# An antibody against a YlxR family protein, change by change

The site poses a problem of mixed chemistry: its helices place greasy side chains among acidic ones, and a neighbouring loop carries arginine. A binder must cover the nonpolar surface without burying charges that have no partner.

The target is a YlxR family protein from Propionibacteriaceae: MSKGRAKLVPVNRPERTCIGCRGREQKSELLRLVRKSAVIVVDLKQSGPGRGAYLHRSPDCLDLAIRRRAVGRALKCPPVDGGQVASVVMPLLEARAVSQISDAAT

The starting antibody Fv is: VH: EVQLQQSGAELVKPGASVKLSCKASGYTSTYHIMHWVKQRPGQGLEWIGLIYARYGVTYYNEKFKTRATLTVDKSSSTAYMQLSSLTSEDSAVYYCARRYVRGGRNPPPVWGTGTTVTVSS VL: QIVLTQSPALMAASPGEKVTITCSVSSSIDTGYLHWYQQKSETSPKPWIYGTSNLASGVPIRFSGSGSGTSYSLTISSLEAEDAATYYCQQNDEGPWTFGGGTKLEIK

Predicted starting complex, target first:
Amino acid sequence: MSKGRAKLVPVNRPERTCIGCRGREQKSELLRLVRKSAVIVVDLKQSGPGRGAYLHRSPDCLDLAIRRRAVGRALKCPPVDGGQVASVVMPLLEARAVSQISDAAT
Amino acid sequence: EVQLQQSGAELVKPGASVKLSCKASGYTSTYHIMHWVKQRPGQGLEWIGLIYARYGVTYYNEKFKTRATLTVDKSSSTAYMQLSSLTSEDSAVYYCARRYVRGGRNPPPVWGTGTTVTVSS
Amino acid sequence: QIVLTQSPALMAASPGEKVTITCSVSSSIDTGYLHWYQQKSETSPKPWIYGTSNLASGVPIRFSGSGSGTSYSLTISSLEAEDAATYYCQQNDEGPWTFGGGTKLEIK
């Protein structure tokens, strides 16, 4: 009898594969990349429509994804500029939230 | 281990620009992030920004974004910070500080020797 | 931006005393992104404690760090003369990186 312990419903913790290192990780721990018009952007809320690609918050994983051309492949879109991907991802590796990323498209 | 040698002291006039250098020696790869930090005499530290050497991607403190420019020359393993429209508030010691990308957001373990900039009329 | 307020700004203590330096953060941050530096006169800052409680390489075990949310501290269990320095807290949970104003620790 489990008296004194409430039954717990398991928390749903969806996982995704990082396109850089190919490791599995909780979705909430990954950056979601999406294509918007002709550029790659980060979907911070992970709620936007369309196909997403997932990446660890790690410069190593960013570099692997760029070298392996994994962003375009995962999004099923034309080849993407690695420098543009780095420009939107790198600031987020150094802080949780930055206003600079929301200004990059202007 | 990597060592960072910074350029020598600068004496400049208000309104001018200065370009400071930070040369890495020892094990040198593009797999690093260079930070720049300002310290005014008798005051605390202020983060200017960073550059990811591999892609030349920068992230600035908004306070400096319109006047500071961070660059790297991969062939010489040298990072630069240019600061324009100088005022007396820019008189300070400027440090470069380097971290491997695998270090996460931990403090940079390697700091340069600092460059003193003096802005006087 | 996140403001870090250190207390005290200046203190003196005798060898062997326990010393505690505090860092108050204007809004809650993740403990993994609160750090401490030691800076001695005429030298660059040195990483001292990272992620609230992890000692940097070569830091004596008499140093410790603790805290969470908006309140953090650095403690020296038994002060030694070589510990005279200025100590800075720093956060990089949210951009931009910000530093505390420093605590200058002198030996009586």

Nothing here comes from a binding experiment; every structure and outcome is computed. Binder residues carry HC (heavy chain) or LC (light chain), numbered sequentially along each chain; unlabelled residues belong to the target. Each variant is compared with the working design, the best so far.

## Variant 1

With HC isoleucine 33 to leucine and HC arginine 105 to isoleucine, predicted affinity rises sharply. In CDR-H1, HC Leu33 keeps Met90 and Glu94 and adds Leu93. In CDR-H3, HC Ile105 has no stable contact, whereas arginine lay against Leu93, Glu94 and Ala95. The binder shifts, and HC His35 gains a hydrogen bond to Glu94. Better nonpolar fit may contribute, though the changes cannot be separated. Both enter the working design.

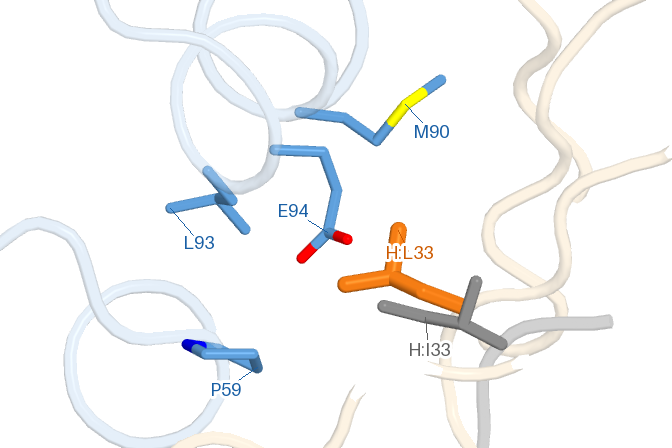
HC isoleucine 33 to leucine beside Met90, Leu93 and Glu94, with the old side chain gray, the new orange and the target blue. The close-ups each come from a single predicted structure, whose polar contacts are dashed; some don't hold up in repeat predictions, and the text doesn't count them.

## Variant 2

Changing HC leucine 50 to arginine and LC aspartate 93 to glycine makes binding far less likely, by the model. No reliable pose emerges. The leucine covered Met90 and Glu94 and the aspartate paired with Arg96, so a buried charge or a lost salt bridge could be responsible.

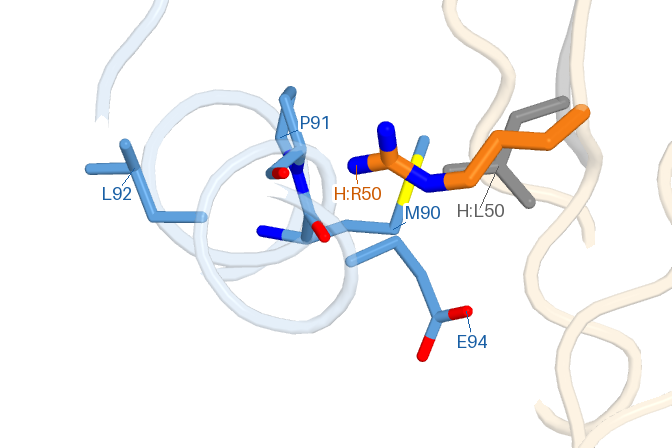
HC leucine 50 to arginine, overlaid on the earlier pose near Met90 and Glu94.

## Variant 3

Here HC tyrosine 31 goes to serine, HC proline 107 to aspartate, LC aspartate 30 to glutamate and LC glycine 95 to alanine, and predicted affinity rises. HC Ser31 hydrogen-bonds to Asp63, where tyrosine had no lasting contact. The longer LC Glu30 rests against Arg96, and LC Ala95 adds a methyl against Val98 while keeping its backbone bond to Ala97. HC Asp107 makes no stable contact, but HC Ile105 now meets Leu93 and Glu94. All four changes are kept.

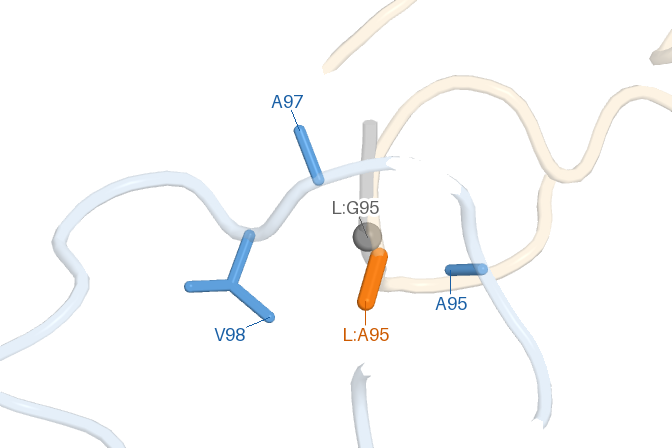
LC glycine 95 to alanine, with Ala95, Ala97 and Val98.

## Variant 4

Predicted affinity falls steeply with HC leucine 50 to valine, HC valine 57 to phenylalanine, HC isoleucine 105 to asparagine and LC tyrosine 33 to glutamate. The shorter HC Val50 misses Glu94, HC Phe57 trades Ser87 and Met90 for Gly83, and HC Asn105 loses its footing. LC Glu33 still touches Arg96. The pose shifts, and poorer helix coverage is a plausible cause.

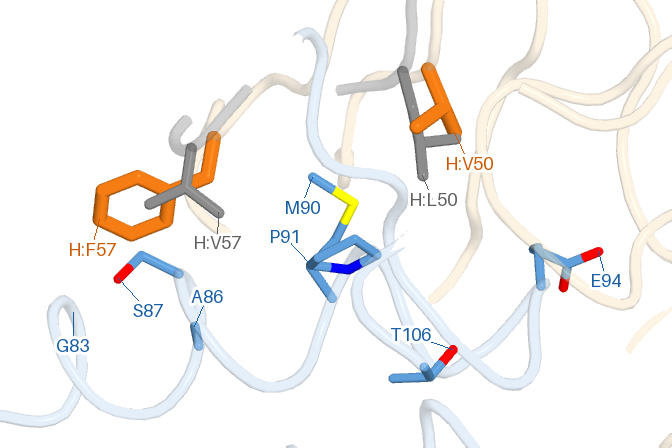
HC valine 57 to phenylalanine and leucine 50 to valine, near Gly83, Ala86, Met90 and Glu94.

## Variant 5

LC glutamate 94 to tyrosine and LC tryptophan 97 to arginine leave the antibody less likely to bind, by the model. LC Arg97 adds a salt bridge to Glu94, and LC Tyr94 bonds to Arg96. However, LC position 94 leaves Val98 and Ser99, and HC Tyr59 also loses Val98. New polar bonds apparently fail to repay lost packing.

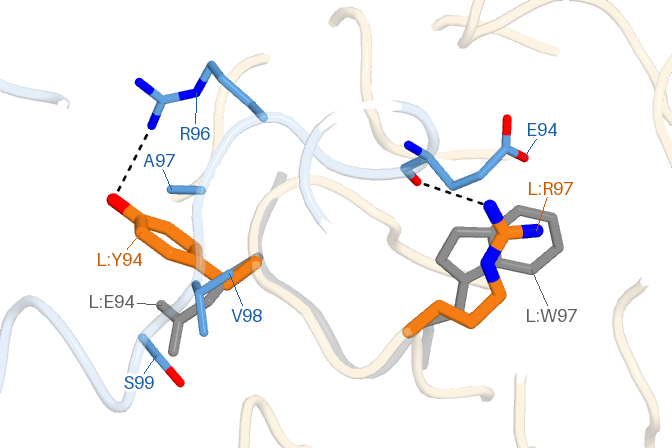
LC glutamate 94 to tyrosine and tryptophan 97 to arginine, with Glu94, Arg96 and Val98.

## Variant 6

Four HC changes, isoleucine 51 to tyrosine, threonine 58 to isoleucine, tyrosine 59 to alanine and isoleucine 105 to phenylalanine, send predicted affinity far down. HC positions 51 and 58 hardly engage the target, and HC Phe105 keeps the old contacts while adding Arg57. The clearest loss is the HC Tyr59 ring, which spanned Met90, Pro91 and Val98; alanine only grazes Met90.

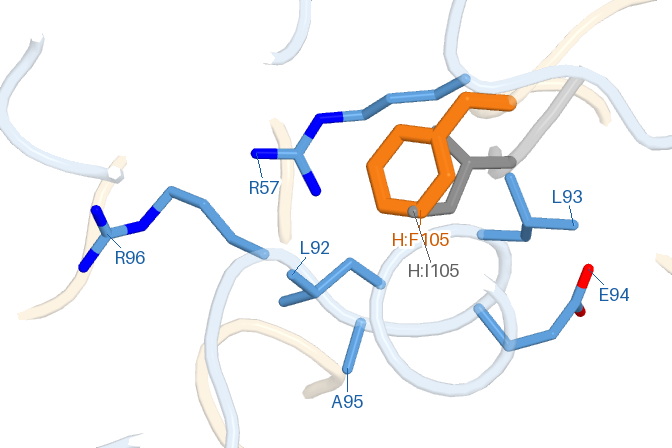
HC isoleucine 105 to phenylalanine, with Arg57, Leu93, Glu94 and Ala95.

## Variant 7

With HC isoleucine 51 to leucine, HC isoleucine 105 to arginine, LC glutamate 94 to phenylalanine and LC alanine 95 to tyrosine, predicted affinity falls heavily. LC Tyr95 reaches Pro91, but LC Phe94 exchanges Val98 and Ser99 for Ala97, and neither new HC residue holds a contact. HC His35 and HC Leu50 stop packing against Glu94, suggesting a loosened centre.

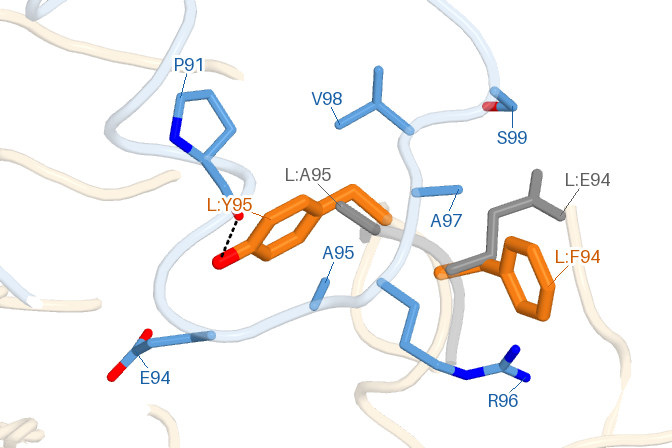
LC alanine 95 to tyrosine and glutamate 94 to phenylalanine, with Pro91, Ala97 and Val98.

## Variant 8

The model finds binding much less likely after HC valine 57 to isoleucine, HC isoleucine 105 to arginine, LC glutamate 30 to aspartate and LC glutamate 94 to glycine. HC Ile57 adds Gly83, and LC Asp30 retains Arg96. HC Arg105 abandons the Leu93 patch for Glu29, while LC Gly94 has no side chain to offer Val98 and Ser99. These departures probably outweigh the gains.

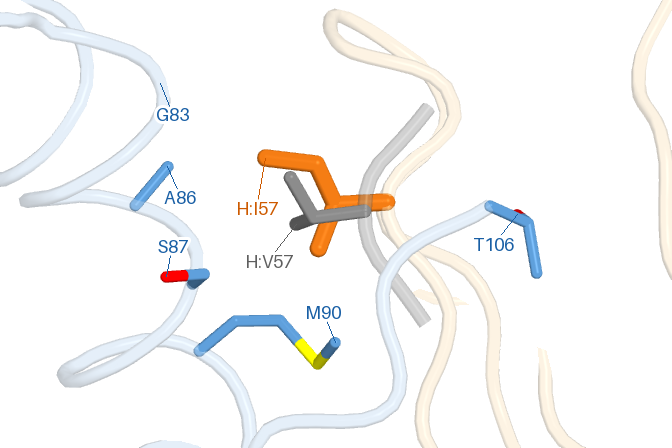
HC valine 57 to isoleucine, with Gly83, Ala86, Ser87 and Met90.

## Variant 9

HC tyrosine 52 to valine and HC tyrosine 55 to arginine cause a large fall in predicted affinity. No pose is dependable. Both CDR-H2 tyrosines hydrogen-bonded to Asp63, the first also covering Pro59, Leu62 and Met90, the second Ile66 and Ala86. A ring tipped with a hydroxyl seems well suited to this mixed surface.

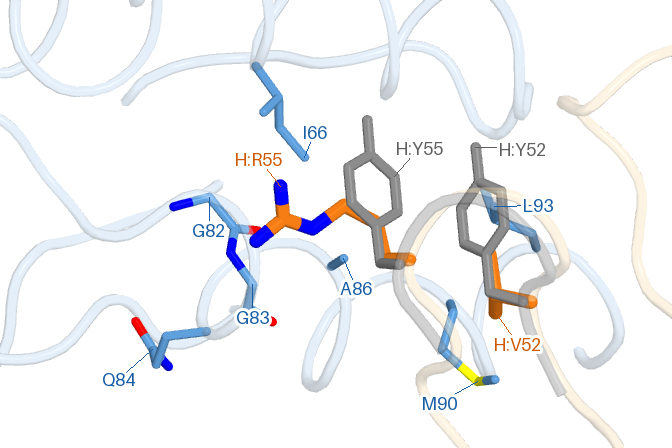
HC tyrosine 52 to valine and tyrosine 55 to arginine, overlaid on the earlier pose near Ile66, Ala86 and Met90.

## Variant 10

After LC aspartate 93 to serine and LC alanine 95 to threonine, predicted affinity is essentially level. LC Ser93 keeps the backbone bond to Ala97 but loses the Arg96 salt bridge, which LC Glu30 takes over. LC Thr95 retains Val98 and adds bonds to Ser99. Gains and losses seem to cancel, and the working design stays.

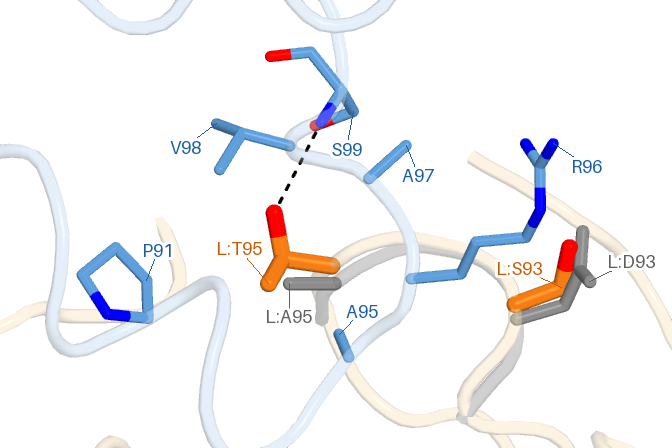
LC alanine 95 to threonine and aspartate 93 to serine, with Arg96, Ala97, Val98 and Ser99.

## Variant 11

Changing HC leucine 33 to glutamine, tyrosine 52 to arginine, tyrosine 55 to lysine and tyrosine 59 to valine lowers predicted affinity greatly. The model cannot place the binder confidently. Three of these residues touched Met90, and the replacements probably strip away too much nonpolar cover, however attractive positive charges look beside an acidic helix.

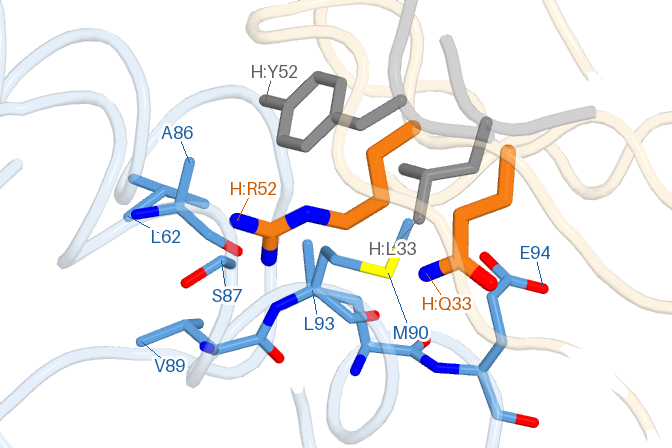
HC tyrosine 52 to arginine and leucine 33 to glutamine, overlaid on the earlier pose near Leu62, Met90 and Leu93.

## Variant 12

Predicted affinity falls with HC tyrosine 55 to glutamate and HC tyrosine 59 to arginine. HC Glu55 still touches Ile66 and Ala86 but loses the Asp63 bond. HC Arg59 pairs with Asp103 instead of covering Met90, Pro91 and Val98, apparently a poor exchange.

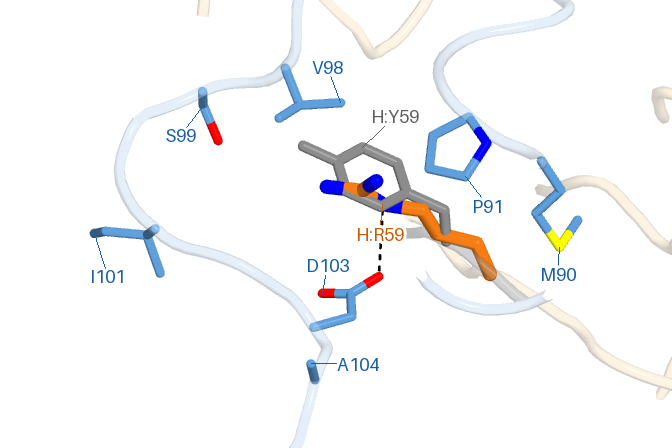
HC tyrosine 59 to arginine, with Met90, Pro91, Val98 and Asp103.

## Variant 13

HC leucine 50 to tyrosine, tyrosine 55 to methionine, arginine 99 to tyrosine and isoleucine 105 to phenylalanine make binding far less likely, by the model. No trustworthy pose remains. The HC Arg99 salt bridge to Glu94 and the HC Tyr55 hydroxyl are removed, and HC Tyr50 may crowd Met90.

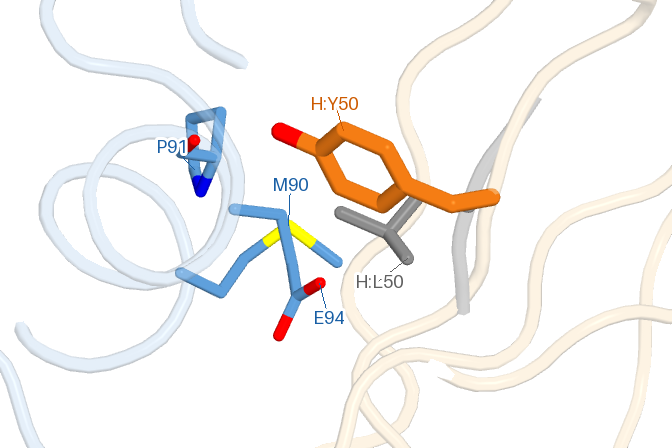
HC leucine 50 to tyrosine, overlaid on the earlier pose near Met90, Pro91 and Glu94.

## Variant 14

With HC serine 31 to histidine, HC leucine 33 to threonine, HC isoleucine 105 to arginine and LC glutamate 94 to glutamine, predicted affinity drops. HC His31 bonds to Asp60 rather than Asp63. HC Thr33 bonds to Glu94 but gives up Pro59, Met90 and Leu93. HC Arg105 has no stable partner, and LC Gln94 only brushes the loop. The pose moves, perhaps for want of nonpolar support.

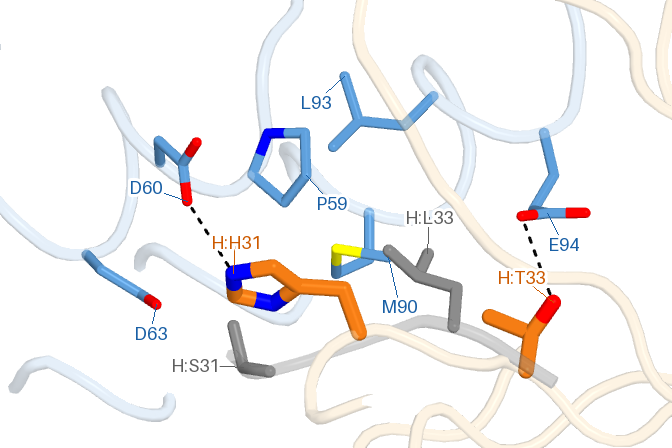
HC leucine 33 to threonine and serine 31 to histidine, with Asp60, Asp63, Met90 and Glu94.

## Variant 15

The antibody is less likely to bind, by the model, with HC leucine 33 to alanine, HC isoleucine 105 to glutamate, LC asparagine 92 to serine and LC alanine 95 to leucine. HC Ala33 reaches only Glu94, HC Glu105 disengages, and LC Ser92 loses the bonds to the Glu94 and Arg96 backbone. LC Leu95 adds Pro91 and Ala95, seemingly too little compensation.

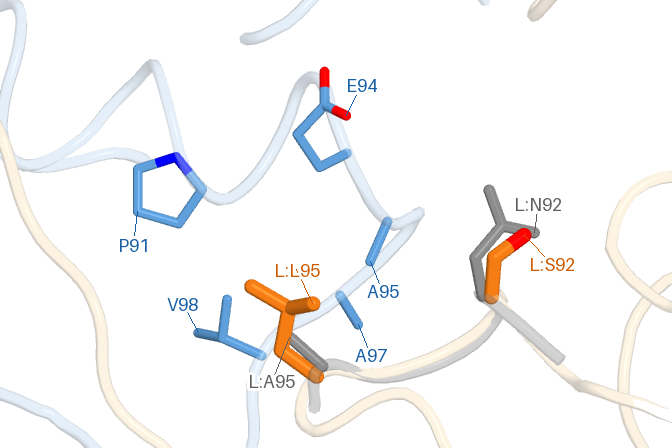
LC alanine 95 to leucine and asparagine 92 to serine, with Pro91, Glu94, Ala95 and Val98.

## Variant 16

HC valine 57 to histidine and LC asparagine 92 to arginine bring predicted affinity down sharply. HC His57 keeps valine's contacts and bonds to Gly83. LC Arg92 loses the bond to the Glu94 backbone, HC Leu50 leaves Glu94, and HC Arg54 approaches the like-charged Arg67. These contacts only partly explain so large a fall.

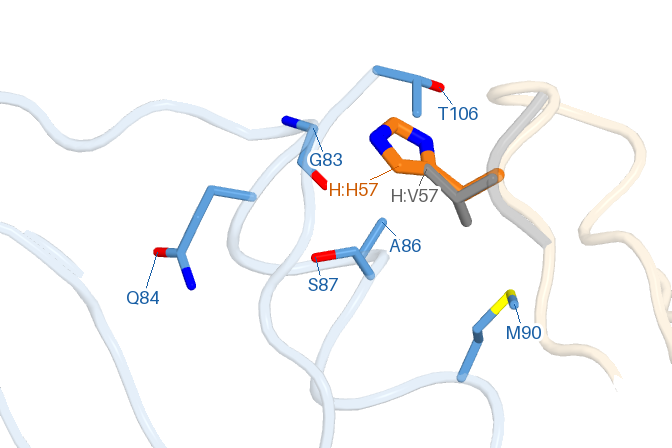
HC valine 57 to histidine, with Gly83, Ala86, Ser87 and Met90.

## Variant 17

Combining HC tyrosine 55 to phenylalanine, HC threonine 58 to arginine, HC tyrosine 59 to alanine and LC aspartate 93 to glutamate, predicted affinity falls a long way. HC Phe55 keeps its packing but lacks a hydroxyl for Asp63, and HC Ala59 merely skims Met90 and Pro91. LC Glu93 preserves the Arg96 bridge and HC Arg58 gains a backbone bond to Ala104, so the missing tyrosines are the likelier cause.

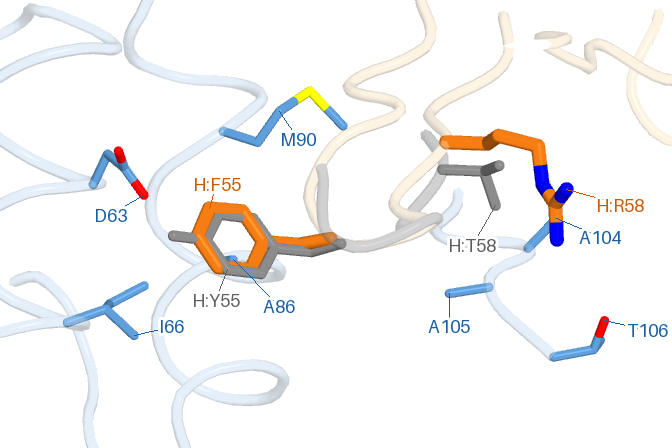
HC tyrosine 55 to phenylalanine and threonine 58 to arginine, with Asp63, Ile66, Ala86 and Ala104.

## Variant 18

HC leucine 50 to proline, HC valine 57 to threonine, HC threonine 58 to aspartate and LC glutamate 94 to aspartate make binding much less likely, by the model. HC Pro50 and HC Asp58 scarcely reach Met90, and HC Thr57 loses Ala86 and Ser87. LC Asp94 bonds to Ser99 but leaves Val98. Again, hydrogen bonds do not appear to replace packing.

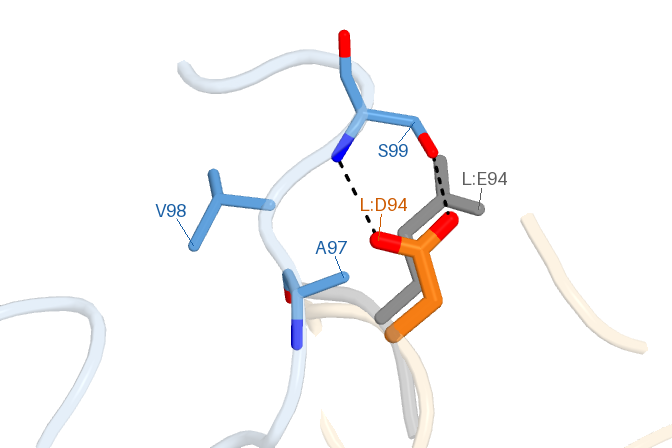
LC glutamate 94 to aspartate, with Ala97, Val98 and Ser99.

## What this target wants

The best design is variant 3, which includes the changes of variant 1 and has far higher predicted affinity than the start: VH: EVQLQQSGAELVKPGASVKLSCKASGYTSTSHLMHWVKQRPGQGLEWIGLIYARYGVTYYNEKFKTRATLTVDKSSSTAYMQLSSLTSEDSAVYYCARRYVRGGINDPPVWGTGTTVTVSS VL: QIVLTQSPALMAASPGEKVTITCSVSSSIETGYLHWYQQKSETSPKPWIYGTSNLASGVPIRFSGSGSGTSYSLTISSLEAEDAATYYCQQNDEAPWTFGGGTKLEIK

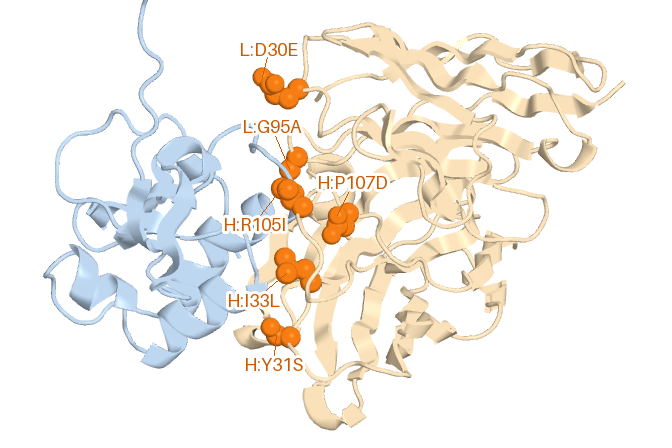
The final complex, with the target pale blue, the binder pale orange and changed side chains as orange spheres.

Every variant combines changes, so preferences at single positions are inferences. The predictions favor nonpolar cover around Met90 and Leu93: leucine at HC 33 and 50, valine at HC 57, isoleucine at HC 105 and tyrosine at HC 59. They favor tyrosines at HC 52 and 55, which pack while bonding to Asp63, supported by HC Ser31 and HC Arg54. The charge of Glu94 is met by HC His35 and HC Arg99.

Along the target's loop, the predictions favor LC Asn92 and LC Trp97 bonding to the backbone, an acid near Arg96 at LC 93 or 30, glutamate at LC 94, and a small residue at LC 95 against Val98. They disfavor shrinking or charging the nonpolar positions, replacing the CDR-H2 tyrosines, and giving up packing for a peripheral salt bridge or hydrogen bond.